Designing a minibinder against a bacterial ArsR-family transcriptional regulator

Target sequence: MAQYSAELDGVFVALADPTRRGVIRRLGQGPTSVGDLAREFPMTLPSFMKHVRTLESNGLIHTVKSGRVRTCVLNRERLALVDDWLGEQRRLWEARTDRLERLVTEHLATEHLVAEQPVTEQPVTEQPVTERLIDDPEENR

Starting binder: MSDLEDFFRDLLREFMPPIKRRLRRSGGRVTQDEAVDYIAQFLFAYGDDEAYDFFVDQYYDDEDEIYALLAELRR

A model of the two together, with the target as the first chain:
């Protein structure tokens, strides 16, 4: 937990700047040299290099040197920490929502069994019943 | 003499008046960061790609060495 949070914090720090997000987007298209990368951004070399070092220190990129060319490479696995975290949050919200939905559906089903019911059934097509909210009669639990 | 020192000496020889005038201490004094950026821009515009890449790589590897050399070359 603490280790996951510290590495995750580093990725968020790296992403919290439009220049650094631009660098990540460019390297998502493939590796490129540090020099070519620097040419693509409208800032001084020292200022740009601070962004590169921030990305590197947080594990978002690494470099490979061949002769006089140093190639930047994106670390896609480090980016996955944010994707994993967001996916986990979404799954927790979905589970909480599903539980609430079951409780409401069971309540309505119990009221339906106790009260006189219409003989008309439901099931609905993909028409308006695709509405998000949650009045979903096909779930009869 | 280091390869980086030789590079700067050749750079000043080949692209003389604008770089040397800019880097001299007595004239329009510039910060070290401004000097680094000027050299990078000059190499991008007038040097070959290998010279530009060499300079950017050396700055990535050890910017303090570049700053130290610039301080020695400014007079």
């Amino acid at each position: 937990m603490a280790q996951y949070s510290a590495e995750l914090d580093g990725v968020f720090v790296a992403l919290a700047d439009p220049t650094r997000r631009g660098v990540i987007r460019r390297l998502g298209q493939g590796p490129t040299s540090v020099g070519d990368l620097a040419r693509e951004f409208p800032m001084t070399l020292p200022s740009f290099m601070k962004h590169v070092r921030t990305l590197e220190s947080n594990g978002l990129i690494h470099t490979v040197k061949s002769g006089r060319v140093r190639t930047c490479v994106l670390n896609r696995e480090r980016l996955a920490l944010v994707d994993d975290w967001l996916g986990e949050q979404r799954r927790l919200w979905e589970a909480r929502t599903d539980r609430l939905e079951r409780l409401v559906t069971e309540h309505l089903a119990t009221e339906h069994l106790v009260a006189e019911q219409p003989v008309t059934e439901q099931p609905v097509t993909e028409q308006p019943v695709t509405e998000r909210l949650i009045d979903d009669p096909e779930e009869n639990r | 003499m280091s390869d980086l020192e030789d590079f700067f000496r050749d750079l000043l020889r080949e692209f003389m008046p604008p770089i040397k005038r800019r880097l001299r201490r007595s004239g329009g004094r510039v910060t070290q960061d401004e000097a680094v950026d000027y050299i990078a821009q000059f190499l991008f515009a007038y040097g070959d790609d290998e010279a530009y890449d060499f300079f950017v790589d050396q700055y990535y590897d050890d910017e303090d060495e570049i700053y130290a050399l610039l301080a020695e070359l400014r007079r």

All structures and binding effects here are model predictions, so experiments might show something different.

1. Would Ala40→Phe/Phe44→Leu/Phe54→Ile, at binder positions touching the target's Leu45, Arg39 and Arg68 respectively, be a predicted step backward? Yes, a large one. The binder docks differently: Phe40 meets target Leu45, Pro46 and Met49, Leu44 moves to Val34, Leu45 and Arg70, and Ile54 has no lasting partner. The bulk of Phe40 may force the shift.

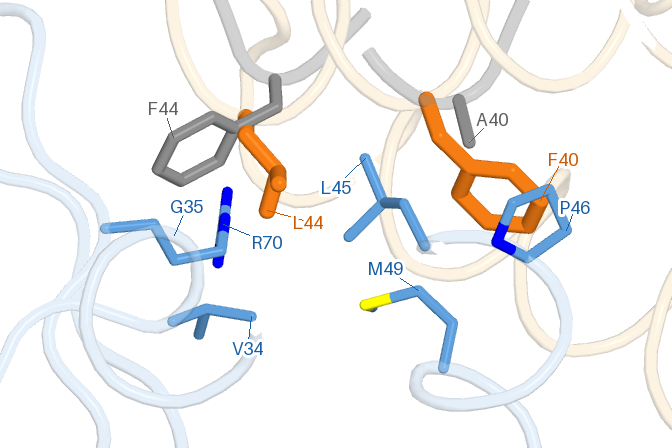
Phe44→Leu/Ala40→Phe by target Val34, Leu45, Pro46 and Met49, earlier binder superimposed, with old side chains gray, new ones orange and target residues blue. These views use one predicted model apiece and draw its polar contacts as dashes; only those that persist from model to model count as bonds in the text.

2. Binder Asp37 touches target Thr44 and hydrogen-bonds to the Leu45 backbone, Phe44 rests on Arg39, and Asp61 forms salt bridges with Lys65 and Arg70. Which is predicted to bind more tightly, Asp37→Asn/Phe44→Ile/Asp61→Glu or the starting design? The variant, whose mutations all carry forward. Each new residue keeps its predecessor's partners, so the contacts do not explain the gain.

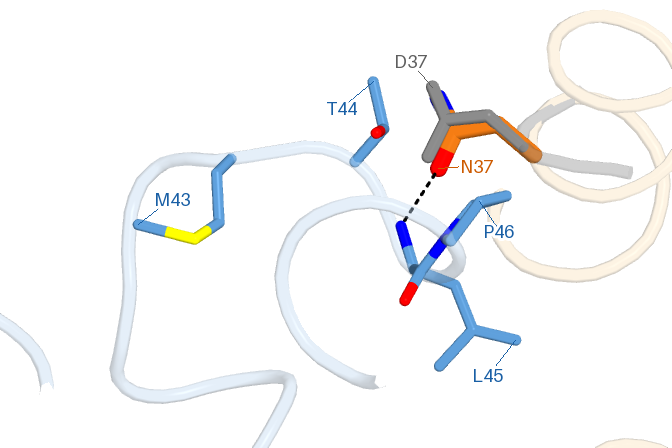
Asp37→Asn beside target Thr44, Leu45 and Pro46.

3. Binder Phe55 and Val56 cover target Leu45, Val56 also meets Val34 and Gly35, and Glu63 pairs with Arg53. Is Phe55→Val/Val56→Leu/Glu63→Asn predicted to be better, worse or the same as the best design so far? Much worse, with no reliable docking. Reshaping the nonpolar patch and removing a charge could both contribute.

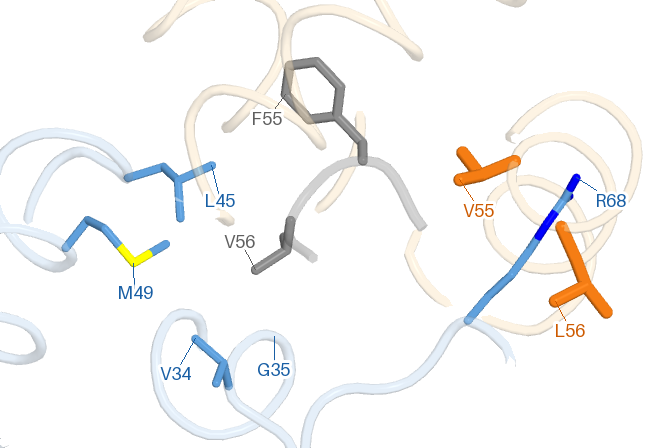
Val56→Leu/Phe55→Val overlaid on the earlier complex near target Val34, Gly35 and Leu45.

4. Binder Asp3 grazes target Arg68, Asp53 touches Val69 near the like-charged Asp36, and Tyr59 lies against Leu45, Pro46 and Met49, its backbone bonding to Arg53. Is predicted binding lost with Asp3→Ser/Asp53→Tyr/Tyr59→Arg? Yes, it declines sharply. In a rearranged complex, Ser3 is unengaged, Tyr53 contacts target Met49, Arg53, Glu56 and Arg70, and Arg59 sits near the positive Lys50. Arginine probably suits the nonpolar patch poorly.

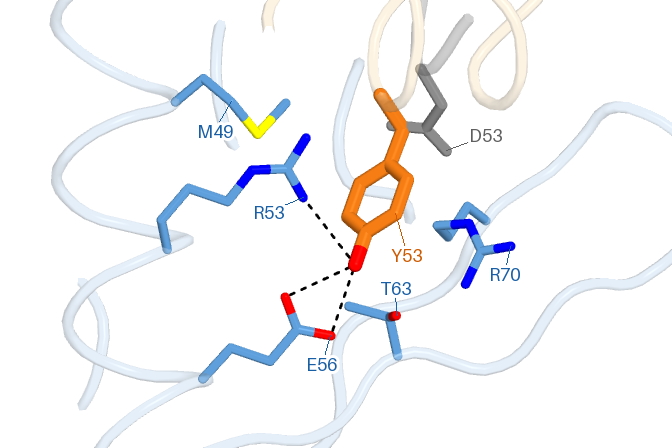
Asp53→Tyr by target Met49, Arg53, Glu56 and Arg70, with the earlier binder superimposed.

5. Binder Ile44 touches target Arg39, and Val56 meets Val34, Gly35 and Leu45. Binder Tyr60 nestles among Met49, Val52 and Arg70, hydrogen-bonding to Glu56, Thr63 and, through its own backbone, Arg53. True or false: Ile44→Val/Val56→Ala/Tyr60→Leu strengthens predicted binding. False; it gets far weaker, and no convincing complex forms. The smaller side chains probably leave gaps, and leucine has no hydroxyl for hydrogen bonding.

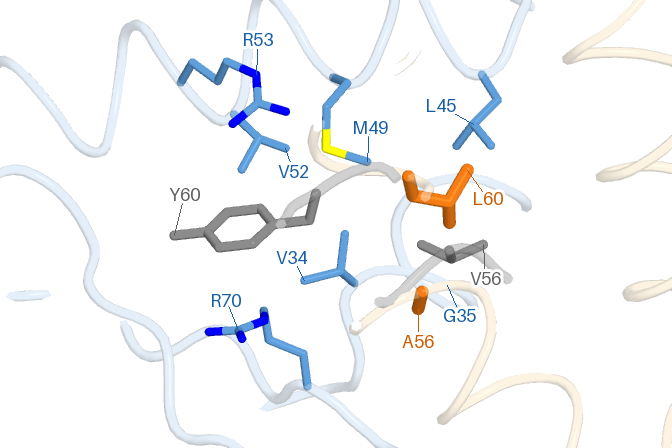
Tyr60→Leu/Val56→Ala overlaid on the earlier complex near target Val34, Leu45, Met49 and Arg70.

6. Binder Asp49 pairs with target Arg39, Tyr52 touches Arg39 and hydrogen-bonds to the Gly35 backbone, and Tyr60 bonds to Glu56 and Thr63. Does Asp49→Tyr/Tyr52→Phe/Tyr60→His undermine the predicted binding? Yes, severely, leaving the binder's placement uncertain. A charge and a hydroxyl disappear near target Arg39, and histidine may be too short to replace Tyr60.

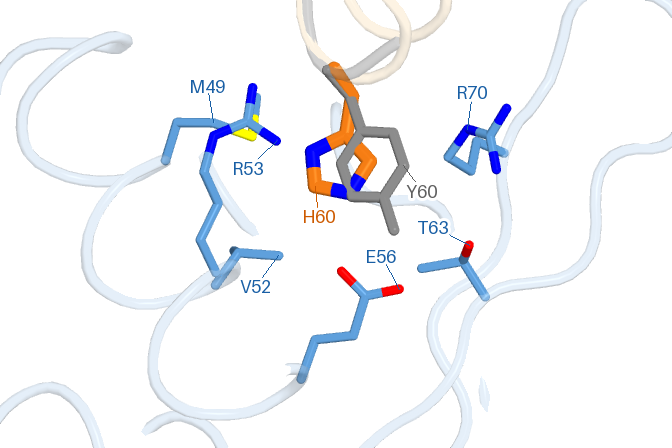
Tyr60→His overlaid on the earlier complex near target Met49, Glu56 and Thr63.

7. Binder Phe7 and Tyr67 have no stable target partners, while Asp53 touches target Val69 near Asp36. Would Phe7→Asp/Asp53→Glu/Tyr67→Phe be a predicted step backward? No, a step forward, and all three carry on. Asp7 forms a salt bridge with target Arg68, and the longer Glu53 hydrogen-bonds to Ser33, though it remains near Asp36. Phe67 stays unengaged. Elsewhere, binder Glu5 pairs with target Lys65, and Tyr60 loses touch with Val52. The added polar contacts plausibly explain the gain, though no mutation is tested alone.

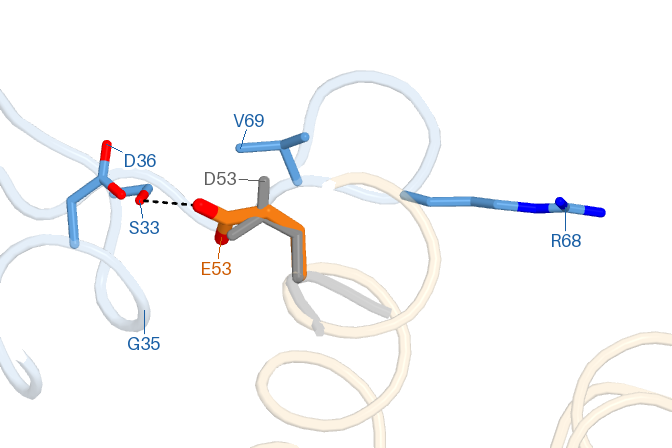
Asp53→Glu beside target Ser33, Asp36 and Val69.

8. Binder Asn37 bonds to the target's Leu45 backbone, Glu50 brushes Arg68, and Tyr60 sits between Met49 and Arg70. Which should bind more tightly in the model, Asn37→Ser/Glu50→Arg/Tyr60→Glu or the best design so far? The existing design, by far; the variant finds no dependable position. Serine may fall short of the backbone, while Arg50 and Glu60 could repel target Arg68 and Glu56 respectively.

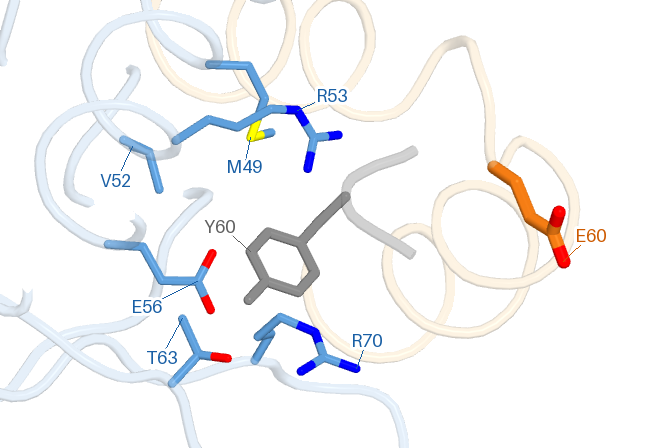
Tyr60→Glu overlaid on the earlier complex near target Met49, Glu56 and Arg70.

9. Binder Asn37 and Phe55 both engage target Leu45, and Tyr60 lies against Met49. Is Asn37→Tyr/Phe55→Val/Tyr60→Ala better, worse or the same for predicted binding? Far worse, without a credible docked arrangement. Removing both rings likely sacrifices nonpolar contact, and tyrosine may crowd position 37.

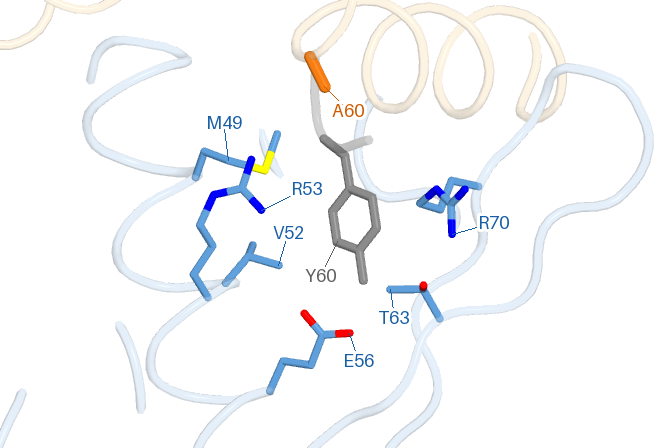
Tyr60→Ala overlaid on the earlier complex near target Met49, Thr63 and Arg70.

10. Binder Asp33 rests against target Pro46, Phe55 touches Leu45, and Glu61 now pairs with Arg70 alone. Is predicted binding lost with Asp33→Val/Phe55→Leu/Glu61→Tyr? Yes, it drops steeply, and docking becomes unreliable. Tyrosine cannot form the salt bridge, and leucine may not replace the packing of a ring.

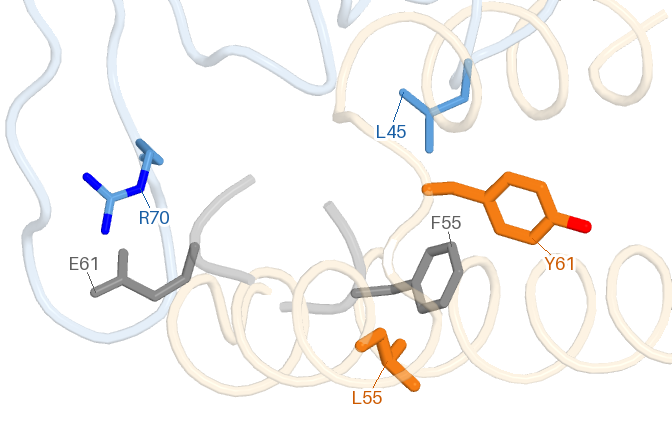
Glu61→Tyr/Phe55→Leu overlaid on the earlier complex near target Leu45 and Arg70.

11. Binder Asp33 and Asn37 line the target's Thr44 to Pro46 stretch, while Tyr52 contacts Gly35 and Arg39. True or false: Asp33→Tyr/Asn37→Gln/Tyr52→Gln strengthens predicted binding. False; it weakens greatly, with no clear binding arrangement. The longer Gln37 may misplace its amide, and Gln52 lacks a flat ring to lay against the target.

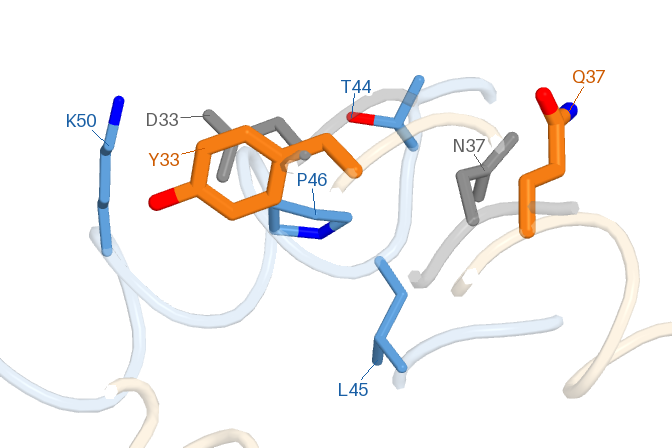
Asn37→Gln/Asp33→Tyr overlaid on the earlier complex near target Thr44, Leu45 and Pro46.

12. Binder Asp7 pairs with target Arg68, Tyr52 bonds to the Gly35 backbone, and Leu73 makes no regular contact. Does Asp7→Glu/Tyr52→Phe/Leu73→Val undermine the predicted binding? Yes, though less drastically. Glu7 keeps the salt bridge, Val73 stays unengaged, and Phe52 still touches target Gly35 and Arg39 but loses the hydrogen bond. Binder Glu5 also parts from target Lys65, so the missing hydroxyl is only one possible cause.

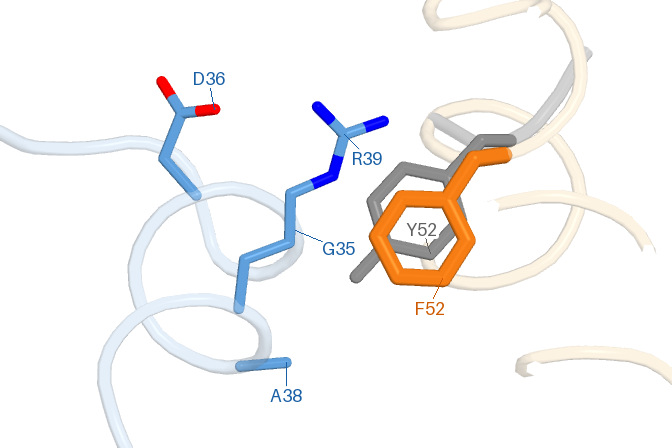
Tyr52→Phe beside target Gly35 and Arg39.

13. Binder Tyr52 lies over target Gly35 and Arg39, Phe54 leans on Arg68, and Glu61 pairs with Arg70. Would Tyr52→Asn/Phe54→Tyr/Glu61→Asp be a predicted step backward? Yes, a big one, with no trustworthy complex. Asp61 made salt bridges in the starting design, so the lost ring at 52 or the added hydroxyl at 54 seems more suspect.

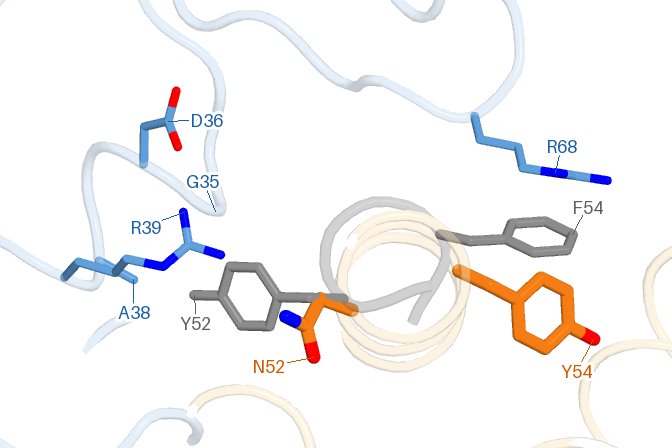
Tyr52→Asn/Phe54→Tyr with target Gly35, Arg39 and Arg68.

14. Binder Ala40 touches target Leu45, Asp57 bridges Lys65 and Arg70, and Glu61 shares Arg70. Which has the tighter predicted binding, Ala40→Gln/Asp57→Glu/Glu61→Gly or the best design so far? The existing design, by a wide margin; the variant does not dock convincingly. Glutamine may crowd target Leu45, Glu57 may overreach, and glycine removes a charge and can loosen a helix.

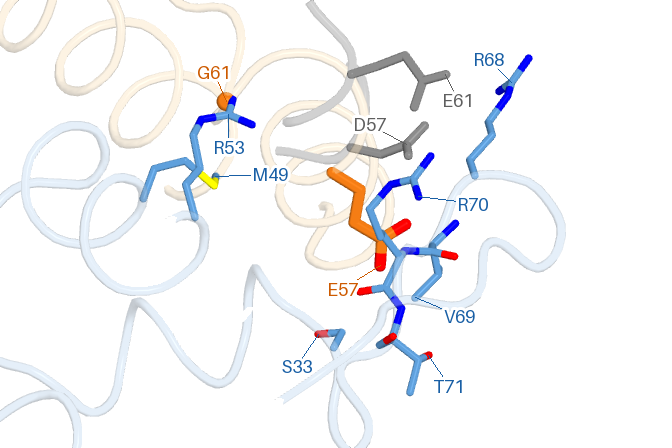
Asp57→Glu/Glu61→Gly overlaid on the earlier complex near target Arg68, Val69 and Arg70.

15. Binder Asp7 and Glu63 pair with target Arg68 and Arg53 respectively, and Asn37 bonds to the Leu45 backbone. Is Asp7→Thr/Asn37→Ile/Glu63→Thr predicted to be better, worse or the same? Much worse, and the binder's position is unresolved. None of the new side chains can reproduce those salt bridges or that hydrogen bond, which may explain the drop.

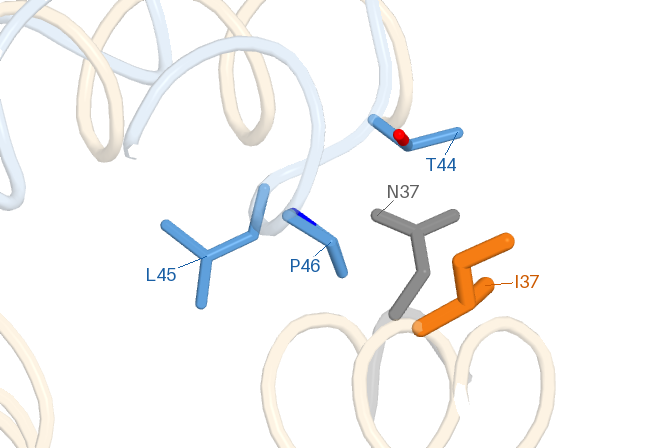
Asn37→Ile overlaid on the earlier complex near target Thr44, Leu45 and Pro46.

16. Binder Asp7 pairs with target Arg68, Lys20 has no consistent partner, and Glu53 bonds to Ser33. Is predicted binding lost with Asp7→Glu/Lys20→Arg/Glu53→Asp? Yes, heavily, with no well-defined complex. The shorter Asp53 may miss target Ser33, but earlier designs docked with it, as round 12 did with Glu7, so the contacts leave the size of this loss unexplained.

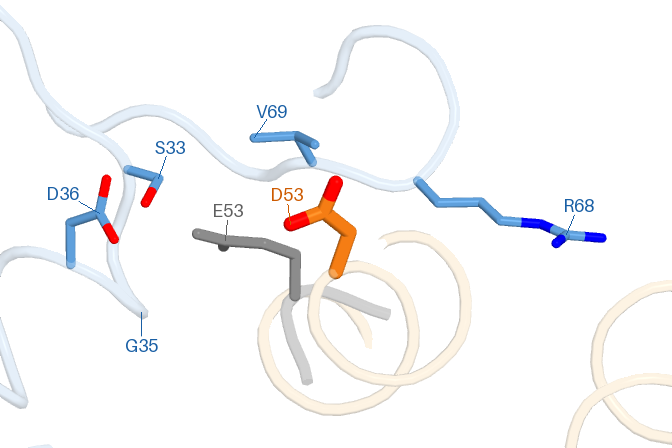
Glu53→Asp overlaid on the earlier complex near target Ser33, Asp36 and Val69.

17. Binder Asp33 touches target Pro46, Gln58 skims Lys65, and Glu63 pairs with Arg53. True or false: Asp33→Glu/Gln58→Asp/Glu63→Ala strengthens predicted binding. False; it is far weaker, and no reliable docking emerges. Losing the salt bridge to target Arg53 is a plausible cause, though the other mutations may contribute.

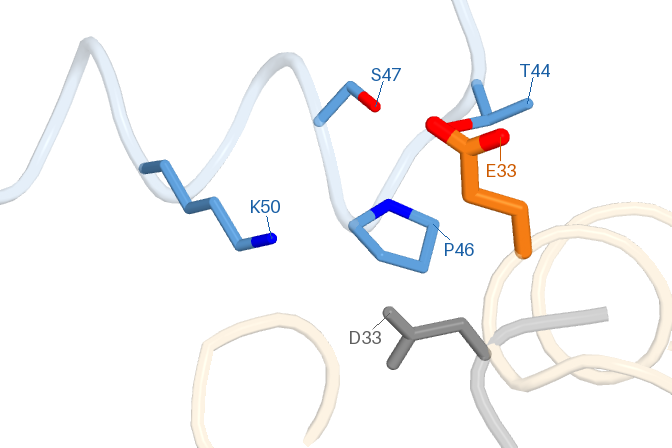
Asp33→Glu overlaid on the earlier complex near target Thr44, Pro46 and Lys50.

The best design overall comes from round 7 and carries Phe7→Asp/Asp37→Asn/Phe44→Ile/Asp53→Glu/Asp61→Glu/Tyr67→Phe. It is predicted to bind better than the starting design, through a confidently modelled interface.

Final binder: MSDLEDDFRDLLREFMPPIKRRLRRSGGRVTQDEAVNYIAQFLIAYGDDEAYEFFVDQYYEDEDEIFALLAELRR

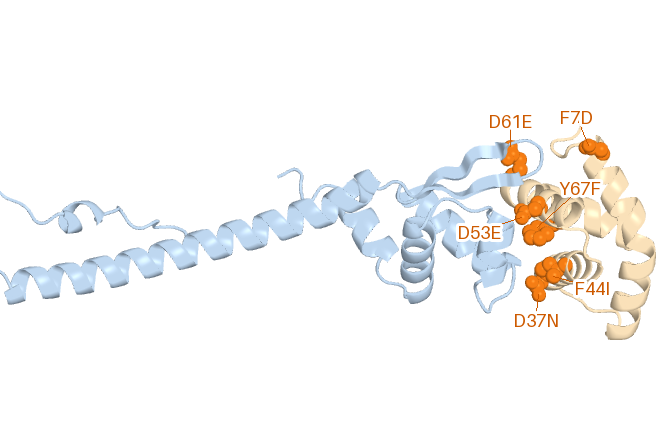
The final complex, with the target pale blue, the binder pale orange and side chains that differ from the start as orange spheres.

The predictions favor a closely fitted nonpolar center, with binder Val36, a small Ala40, Phe55, Val56 and Tyr59 covering the target surface formed by Val34, Leu45, Pro46 and Met49. They also favor side chains that combine packing with hydrogen bonding: binder Tyr52 at target Gly35, Tyr60 at Glu56 and Thr63, Asn37 or Asp37 at the Leu45 backbone, and Glu53 at Ser33. Around these, acidic binder residues suit the target's positive charges, with Glu5 at Lys65, Asp7 at Arg68, Asp57 at Lys65 and Arg70, Glu61 at Arg70, and Glu63 at Arg53.

The predictions argue against enlarging binder position 40, resizing 55 or 56, replacing the interface tyrosines, neutralizing those acids, or placing positive charge near the target's basic residues. Because mutations always come in groups, these preferences are inferences rather than isolated effects.